Engineer: The target is a STAS/SEC14 domain-containing protein from Bernardetia.

Target sequence: MIHSFKTIHREEYASKKQIFDDAHTIYKNGLEKQTVQIPTENTVFFEVPFATISYIPKDSTNEEAVRKGILALEWRGDITDEQYKEVMNKLLELSYLYDTSGLLVDAMELGYVSMFARAWLMLDWMPRMQQQEIESAKLAILRTDAPMHKVGIDYVVSYLQQVLPYDCRFYVNKENAINWIFRK

Starting minibinder: SDASFILDVFLASLIRSGASDDEARRRLEAEIAESPEFTDEQKAEAREVLEQLLEWRRERDAR

A model of the two together, with the target as the first chain:
């Protein structure tokens, strides 16, 4: 039984026409990135009063219409635990469907989030994100005041590098974050 | 704040380390007991959240 989609051979098998008895494989084949239409313009995928998830396509002047874009999450206001899980689980689903250069989390207008929801993110959500075997991905987090002092930032970054397959950075400027995610 | 991020990461690391419930409680108290970086409210929240995370871990492991 194929338990998880890891390494190259499962993705290669996903392009085959044979039907697997494994419900996970059939479900993932139906959700493979090649089966979804990649937006060519900024597109809102999911929106509620407290959050928006959108897609920012890479500006490609030639060659390929299909380039890895950015999934962007914008938070607004105080967030309940249930709302937090709903939005982050939706982002996880979209990151599975759309191959991206990275994620942009805009927390400039984010209010209260419980310590439990934040810990849940690190303990449940991040491992599930890691299981997607994303290559060369970046995570930019926008905040009004990125942690200015290296001690706190270094500690958080060190932990995130143990649990996520992302190169993670903090920004106060959205355009700089987008430019970093798109750079090779 | 920076202190809040540190507690988030510390709580997550306790659970991922596989520490027993009692060991996790002792290590949290050692981290926060006399620390001036954390308010009494933050310490109380961290203790409450640890208990919720330990329950979550037990439910996950029992599935």
């Amino acid at each position: 039984m194929i338990h998880s989609f890891k390494t190259i051979h499962r993705e290669e098998y996903a392009s085959k026409k044979q039907i697997f008895d494994d419900a996970h494989t059939i479900y993932k084949n139906g959700l493979e990135k090649q089966t979804v239409q990649i937006p060519t313009e900024n597109t809102v995928f999911f929106e509620v009063p407290f959050a928006t998830i959108s897609y920012i396509p890479k500006d490609s002047t030639n060659e390929e219409a299909v380039r890895k874009g950015i999934l962007a999450l914008e938070w607004r206001g105080d967030i309940t635990d249930e709302q937090y899980k709903e939005v982050m689980n939706k982002l996880l689903e979209l990151s599975y469907l759309y191959d991206t250069s990275g994620l942009l989390v805009d927390a400039m207008e984010l209010g209260y989030v419980s310590m439990f929801a934040r810990a849940w993110l690190m303990l449940d959500w991040m491992p599930r994100m890691q299981q997607q075997e994303i290559e060369s991905a970046k995570l930019a987090i926008l905040r009004t005041d990125a942690p200015m002092h290296k001690v706190g930032i270094d500690y958080v970054v060190s932990y995130l590098q143990q649990v996520l397959p992302y190169d993670c950075r903090f920004y106060v400027n959205k355009e700089n974050a987008i430019n970093w995610i798109f750079r090779k | 704040s920076d202190a809040s991020f540190i507690l988030d990461v510390f709580l997550a690391s306790l659970i991922r380390s596989g520490a027993s419930d009692d060991e996790a409680r002792r290590r949290l108290e050692a981290e926060i007991a006399e620390s001036p970086e954390f308010t009494d409210e933050q310490k109380a929240e961290a203790r409450e959240v640890l208990e919720q995370l330990l329950e979550w871990r037990r439910e996950r492991d029992a599935r």

Analyst: All structures and changes in binding discussed here are computed, and none is confirmed by measurement.

Engineer: What does Leu7→Ala/Phe10→Glu do in the binder's first helix?

Analyst: The variant underperforms the starting design in silico. Originally, Leu7 rests against the target's Met115 and Phe10 grazes its Tyr155. Trimming one hydrophobic side chain and charging the other may weaken that surface, but the variant has no reliable docking, and the two effects cannot be separated.

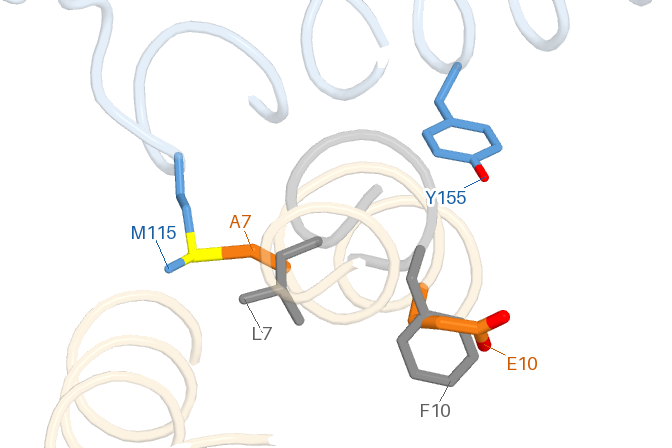
Leu7→Ala/Phe10→Glu near Met115 and Tyr155, with old side chains gray, new ones orange and target residues blue. In every panel, a dashed line is a polar contact in that particular model; the description keeps to bonds found in a majority of the models.

Engineer: And Asp8→Glu/Leu11→Lys, in the same helix?

Analyst: It is predicted to diminish binding. Asp8 forms a salt bridge with the target's Arg118 and touches its Met122, while Leu11 covers its Met115. Glutamate keeps the charge but lengthens the reach, and lysine brings charge to a nonpolar contact. Either could be responsible, and the new binding geometry is uncertain.

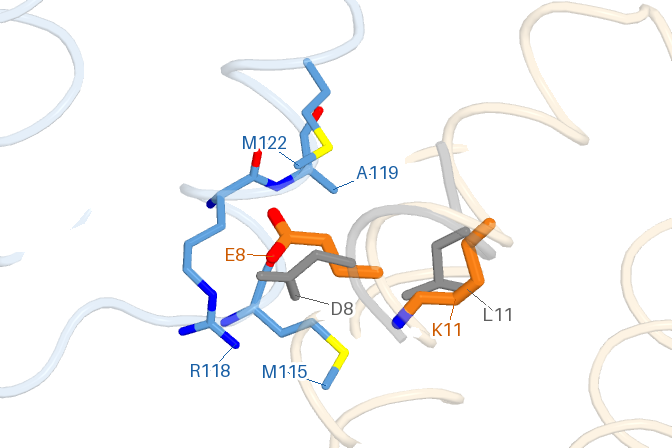
Asp8→Glu/Leu11→Lys overlaid on the earlier pose, with target Met115, Arg118 and Met122.

Engineer: How does Leu7→Gln/Ile15→Thr compare?

Analyst: It is expected to be a weaker binder than the start. Leu7 and Ile15 meet the target's Met115 and Leu123, respectively. Both replacements are more polar and probably suit those greasy partners less well, though the prediction cannot place this variant with confidence.

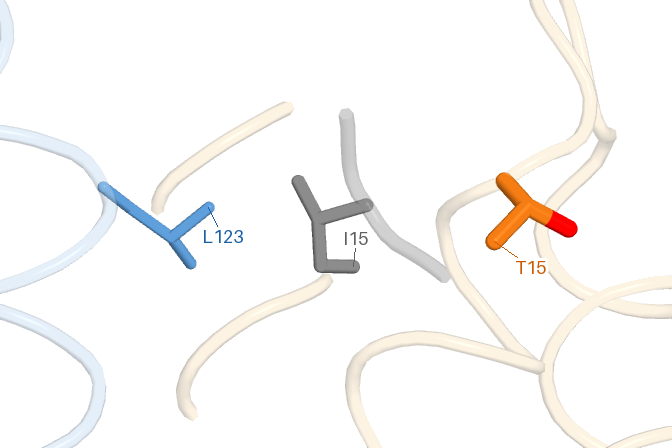
Ile15→Thr overlaid on the earlier pose, beside target Leu123.

Engineer: What about Ala12→Tyr?

Analyst: That is predicted to destabilize the complex. The binder's Ala12 sits against the target's Met122 and Leu123. A large aromatic ring may not fit there, although without a dependable pose, crowding is only an inference.

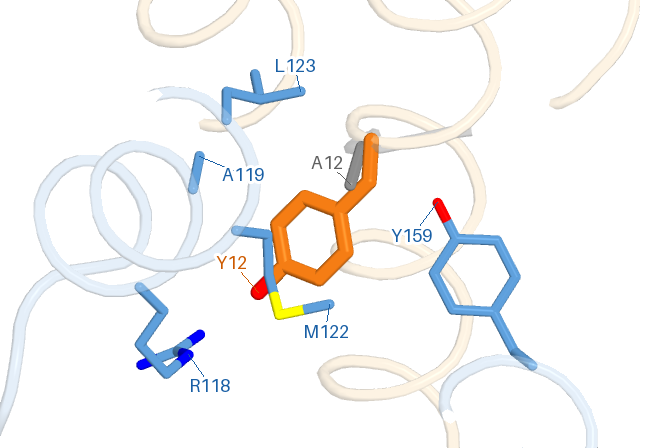
Ala12→Tyr among target Ala119, Met122, Leu123 and Tyr159.

Engineer: What happens with Ile6→Ala?

Analyst: It outperforms the start in silico and becomes the current lead. Ile6 leans on the target's Tyr155, whereas alanine only brushes it. Reduced contact does not itself explain a gain. Alanine favors helices more than isoleucine does, and its smaller size may let the helix settle more comfortably.

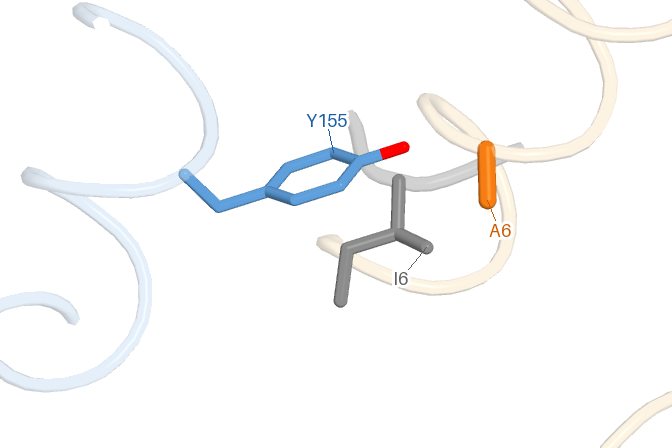
Ile6→Ala next to target Tyr155.

Engineer: On that background, what does Asp2→Glu/Gln52→Ile do?

Analyst: The pair is expected to reduce affinity. Asp2 skims the target's His149 and Gly152, and Gln52, in the binder's third helix, lies against its Phe116. Isoleucine might seem a natural partner for that ring, but it branches close to the backbone and lacks glutamine's polar tip. The variant's placement is uncertain, and neither substitution can be singled out.

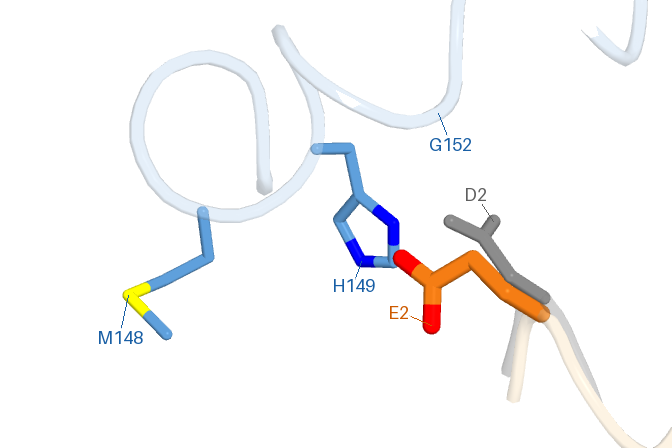
Asp2→Glu overlaid on the earlier pose, near target Met148, His149 and Gly152.

Engineer: And Arg16→His, back in the first helix?

Analyst: It underperforms the current lead in silico. Arg16 hydrogen-bonds to the target's Tyr159. Histidine is shorter and mostly neutral, so it may fail to reach that partner, though no trustworthy pose is available to show this.

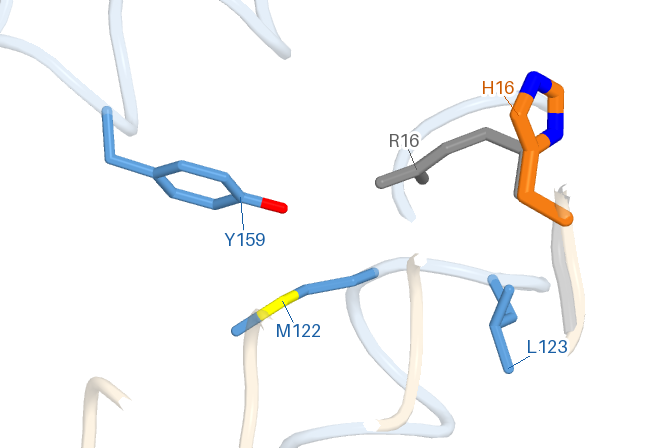
Arg16→His overlaid on the earlier pose, with target Met122, Leu123 and Tyr159.

Engineer: What about Leu11→Ala/Arg16→Phe?

Analyst: This is expected to be a much weaker binder. Alanine offers less surface than Leu11 to the target's Met115, and phenylalanine cannot reproduce Arg16's hydrogen bond to its Tyr159. Both losses are plausible causes, but their shares are unknown and the docking is unresolved.

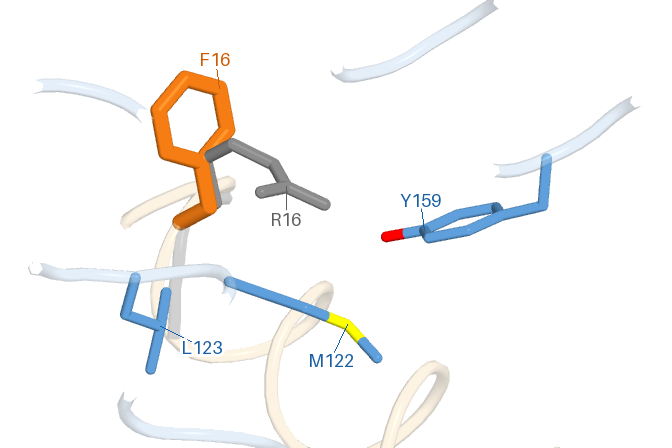
Arg16→Phe overlaid on the earlier pose, with target Met122, Leu123 and Tyr159.

Engineer: How does Phe5→Ala/Ala12→Ile fare?

Analyst: It is predicted to boost binding greatly, and both substitutions enter the current lead. Phe5 contacts the target's Tyr155 and Val156, while Ala5 keeps only Tyr155. Ile12 retains the target's Met122 and Leu123 and also reaches its Ala119, perhaps filling a space too tight for tyrosine.

Nearby, the binder's Asp8 gains a hydrogen bond and close contact with Tyr155 but nestles less against Arg118. Its Leu7 eases off Met115, and its Val9 leaves Met122. This suggests the helix shifts, and the credit belongs to the pair.

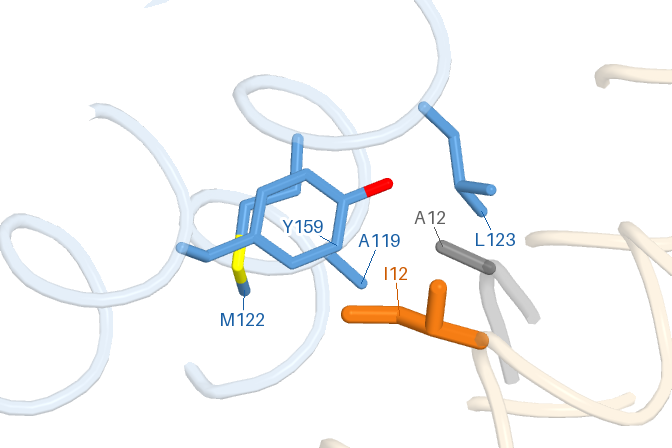
Ala12→Ile among target Ala119, Met122, Leu123 and Tyr159.

Engineer: What does Leu53→Met do in the third helix?

Analyst: The predicted result is a strongly destabilized complex. Leu53 fits against the target's Phe116, Ala119 and Leu123. Methionine is also hydrophobic, but unbranched and more flexible, so leucine's shape probably matters. The new contacts cannot be assigned reliably.

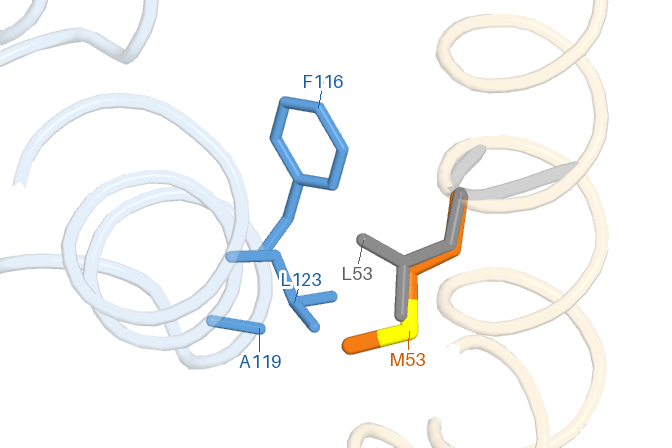
Leu53→Met overlaid on the earlier pose, with target Phe116, Ala119 and Leu123.

Engineer: And Ser4→Trp, near the binder's N-terminus?

Analyst: Predicted binding is essentially unchanged, so serine stays. In the current lead, Ser4 makes only glancing contact with the target's Met115 and Arg118. Tryptophan lies more fully against Met115, so there seems to be room here, but the added contact brings no net benefit.

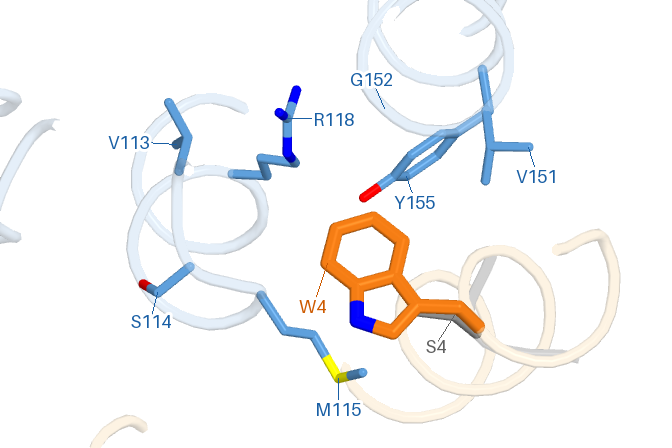
Ser4→Trp near target Met115, Arg118 and Tyr155.

Engineer: What happens with Leu7→Arg?

Analyst: Affinity is expected to fall sharply. Leu7 only lightly touches the target's Met115 at this stage, and arginine finds no lasting partner. Although the binder's Val9 gains contact with Tyr155, its Glu45 no longer presses on Met115 and its Leu53 loses Leu123. A long, charged side chain may therefore disturb how both helices sit. The earlier alanine and glutamine variants also fit a preference for leucine, though each carries a second substitution.

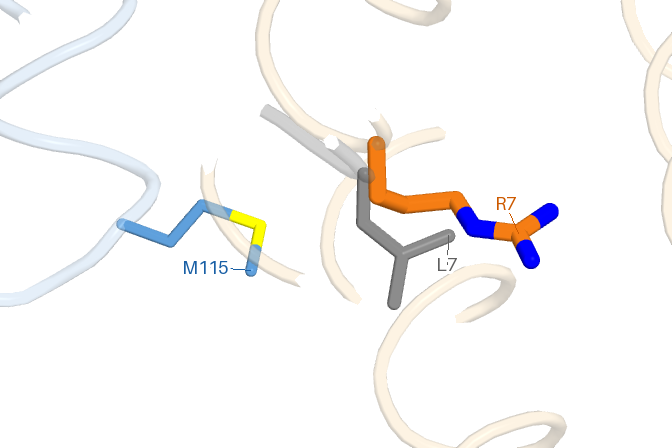
Leu7→Arg near target Met115.

Engineer: How about Val49→Ala, in the third helix?

Analyst: It is expected to enhance affinity and joins the current lead. Alanine keeps valine's contacts with the target's Met115 and Phe116. The binder's Leu7 and Leu11 now close onto Met115, and its Ser4 hydrogen-bonds to Arg118. In exchange, its Asp8 loses Met115 and the hydrogen bond to Tyr155, and its Leu53 loses Leu123. The smaller, helix-friendly residue may let the binder fit better around Met115.

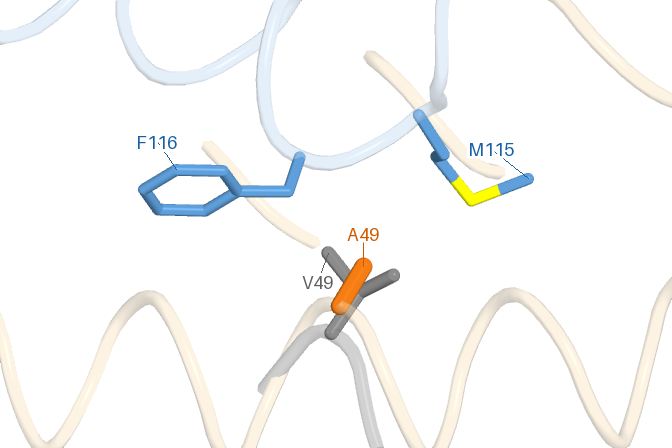
Val49→Ala against target Met115 and Phe116.

Engineer: What does Ser1→Tyr/Trp56→Lys do?

Analyst: It underperforms by a wide margin in silico. Ser1, at the binder's tip, hardly meets the target's Val151. Trp56, in the third helix, lies against the target's Leu123 and Asp124 and hydrogen-bonds to the latter. Lysine could pair with that aspartate but lacks the broad ring. Losing tryptophan is the likelier cause, although it is not isolated and the variant's pose is doubtful.

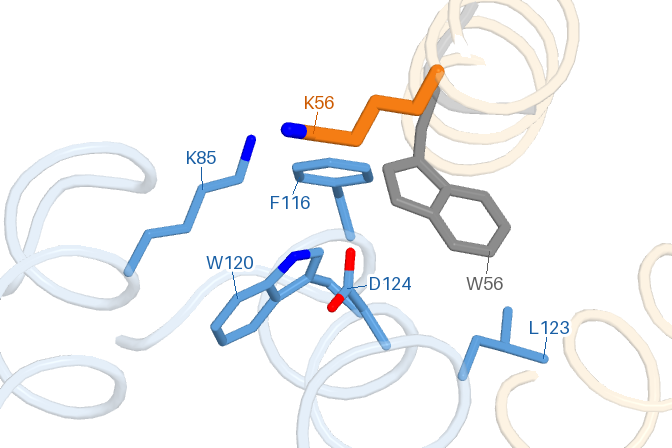
Trp56→Lys overlaid on the earlier pose, with target Phe116, Trp120, Leu123 and Asp124.

Engineer: And Ile12→Val?

Analyst: It performs about equally in silico, and isoleucine is kept. Valine preserves the contacts with the target's Ala119, Met122 and Leu123 and adds Tyr159. The binder's Asp8 gains close contact with Arg118, while its Trp56 loses the hydrogen bond to Asp124. Either branched, medium-sized side chain appears to suit this site.

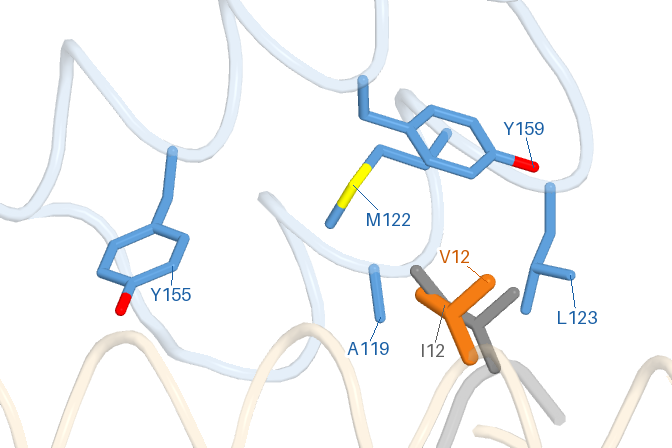
Ile12→Val among target Ala119, Met122, Leu123 and Tyr159.

Engineer: What about Asp21→Glu/Pro36→Thr?

Analyst: No real change in binding is predicted, and neither is adopted. Position 21 is in the binder's second helix and position 36 is in a loop. Neither holds a persistent contact with the target before or after, which fits the neutral result.

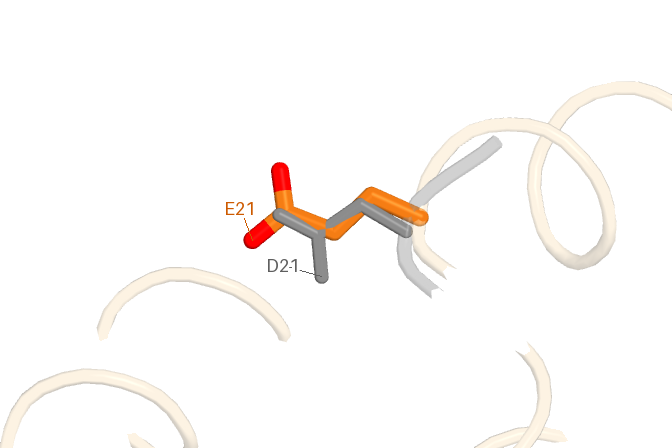
Close-up of Asp21→Glu, with no target residue near enough to be drawn.

Engineer: Which design comes out best overall?

Analyst: The one carrying Phe5→Ala/Ile6→Ala/Ala12→Ile/Val49→Ala. It is expected to be a much stronger binder than the start, and its interface is modelled with confidence.

Final sequence: SDASAALDVFLISLIRSGASDDEARRRLEAEIAESPEFTDEQKAEAREALEQLLEWRRERDAR

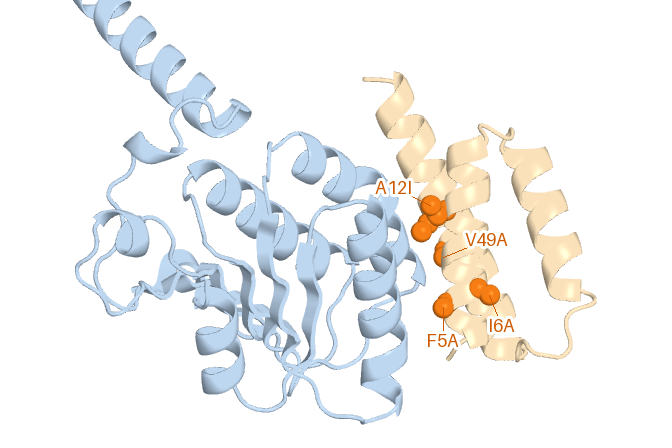
The whole final complex, with the target pale blue, the binder pale orange and side chains that differ from the start as orange spheres.

Engineer: So what does this target want from a binder?

Analyst: The predictions favor two helices covering the hydrophobic patch formed by its Met115, Phe116, Ala119, Met122 and Leu123. On the binder, that means leucines at 7, 11 and 53, isoleucine or valine at 12, isoleucine at 15 and tryptophan at 56. Alanine is favored at 6 and 49, and works at 5 alongside Ile12, with Ala5 and Val9 meeting the target's Tyr155.

Polar contacts border the patch in the model. The binder's Ser4 and Asp8 engage the target's Arg118, Arg16 bonds to Tyr159, Glu45 to Tyr112 and the Met115 backbone, Gln52 to Asp81, and Trp56 to Asp124. Support for keeping binder positions 8, 11, 15, 52 and 56 comes from paired substitutions, and Glu45 is never varied.

The predictions argue against arginine at binder position 7, tyrosine at 12, a ring replacing Arg16 and methionine at 53. They favor a close fit over sheer bulk, with small side chains beside the main hydrophobic contacts.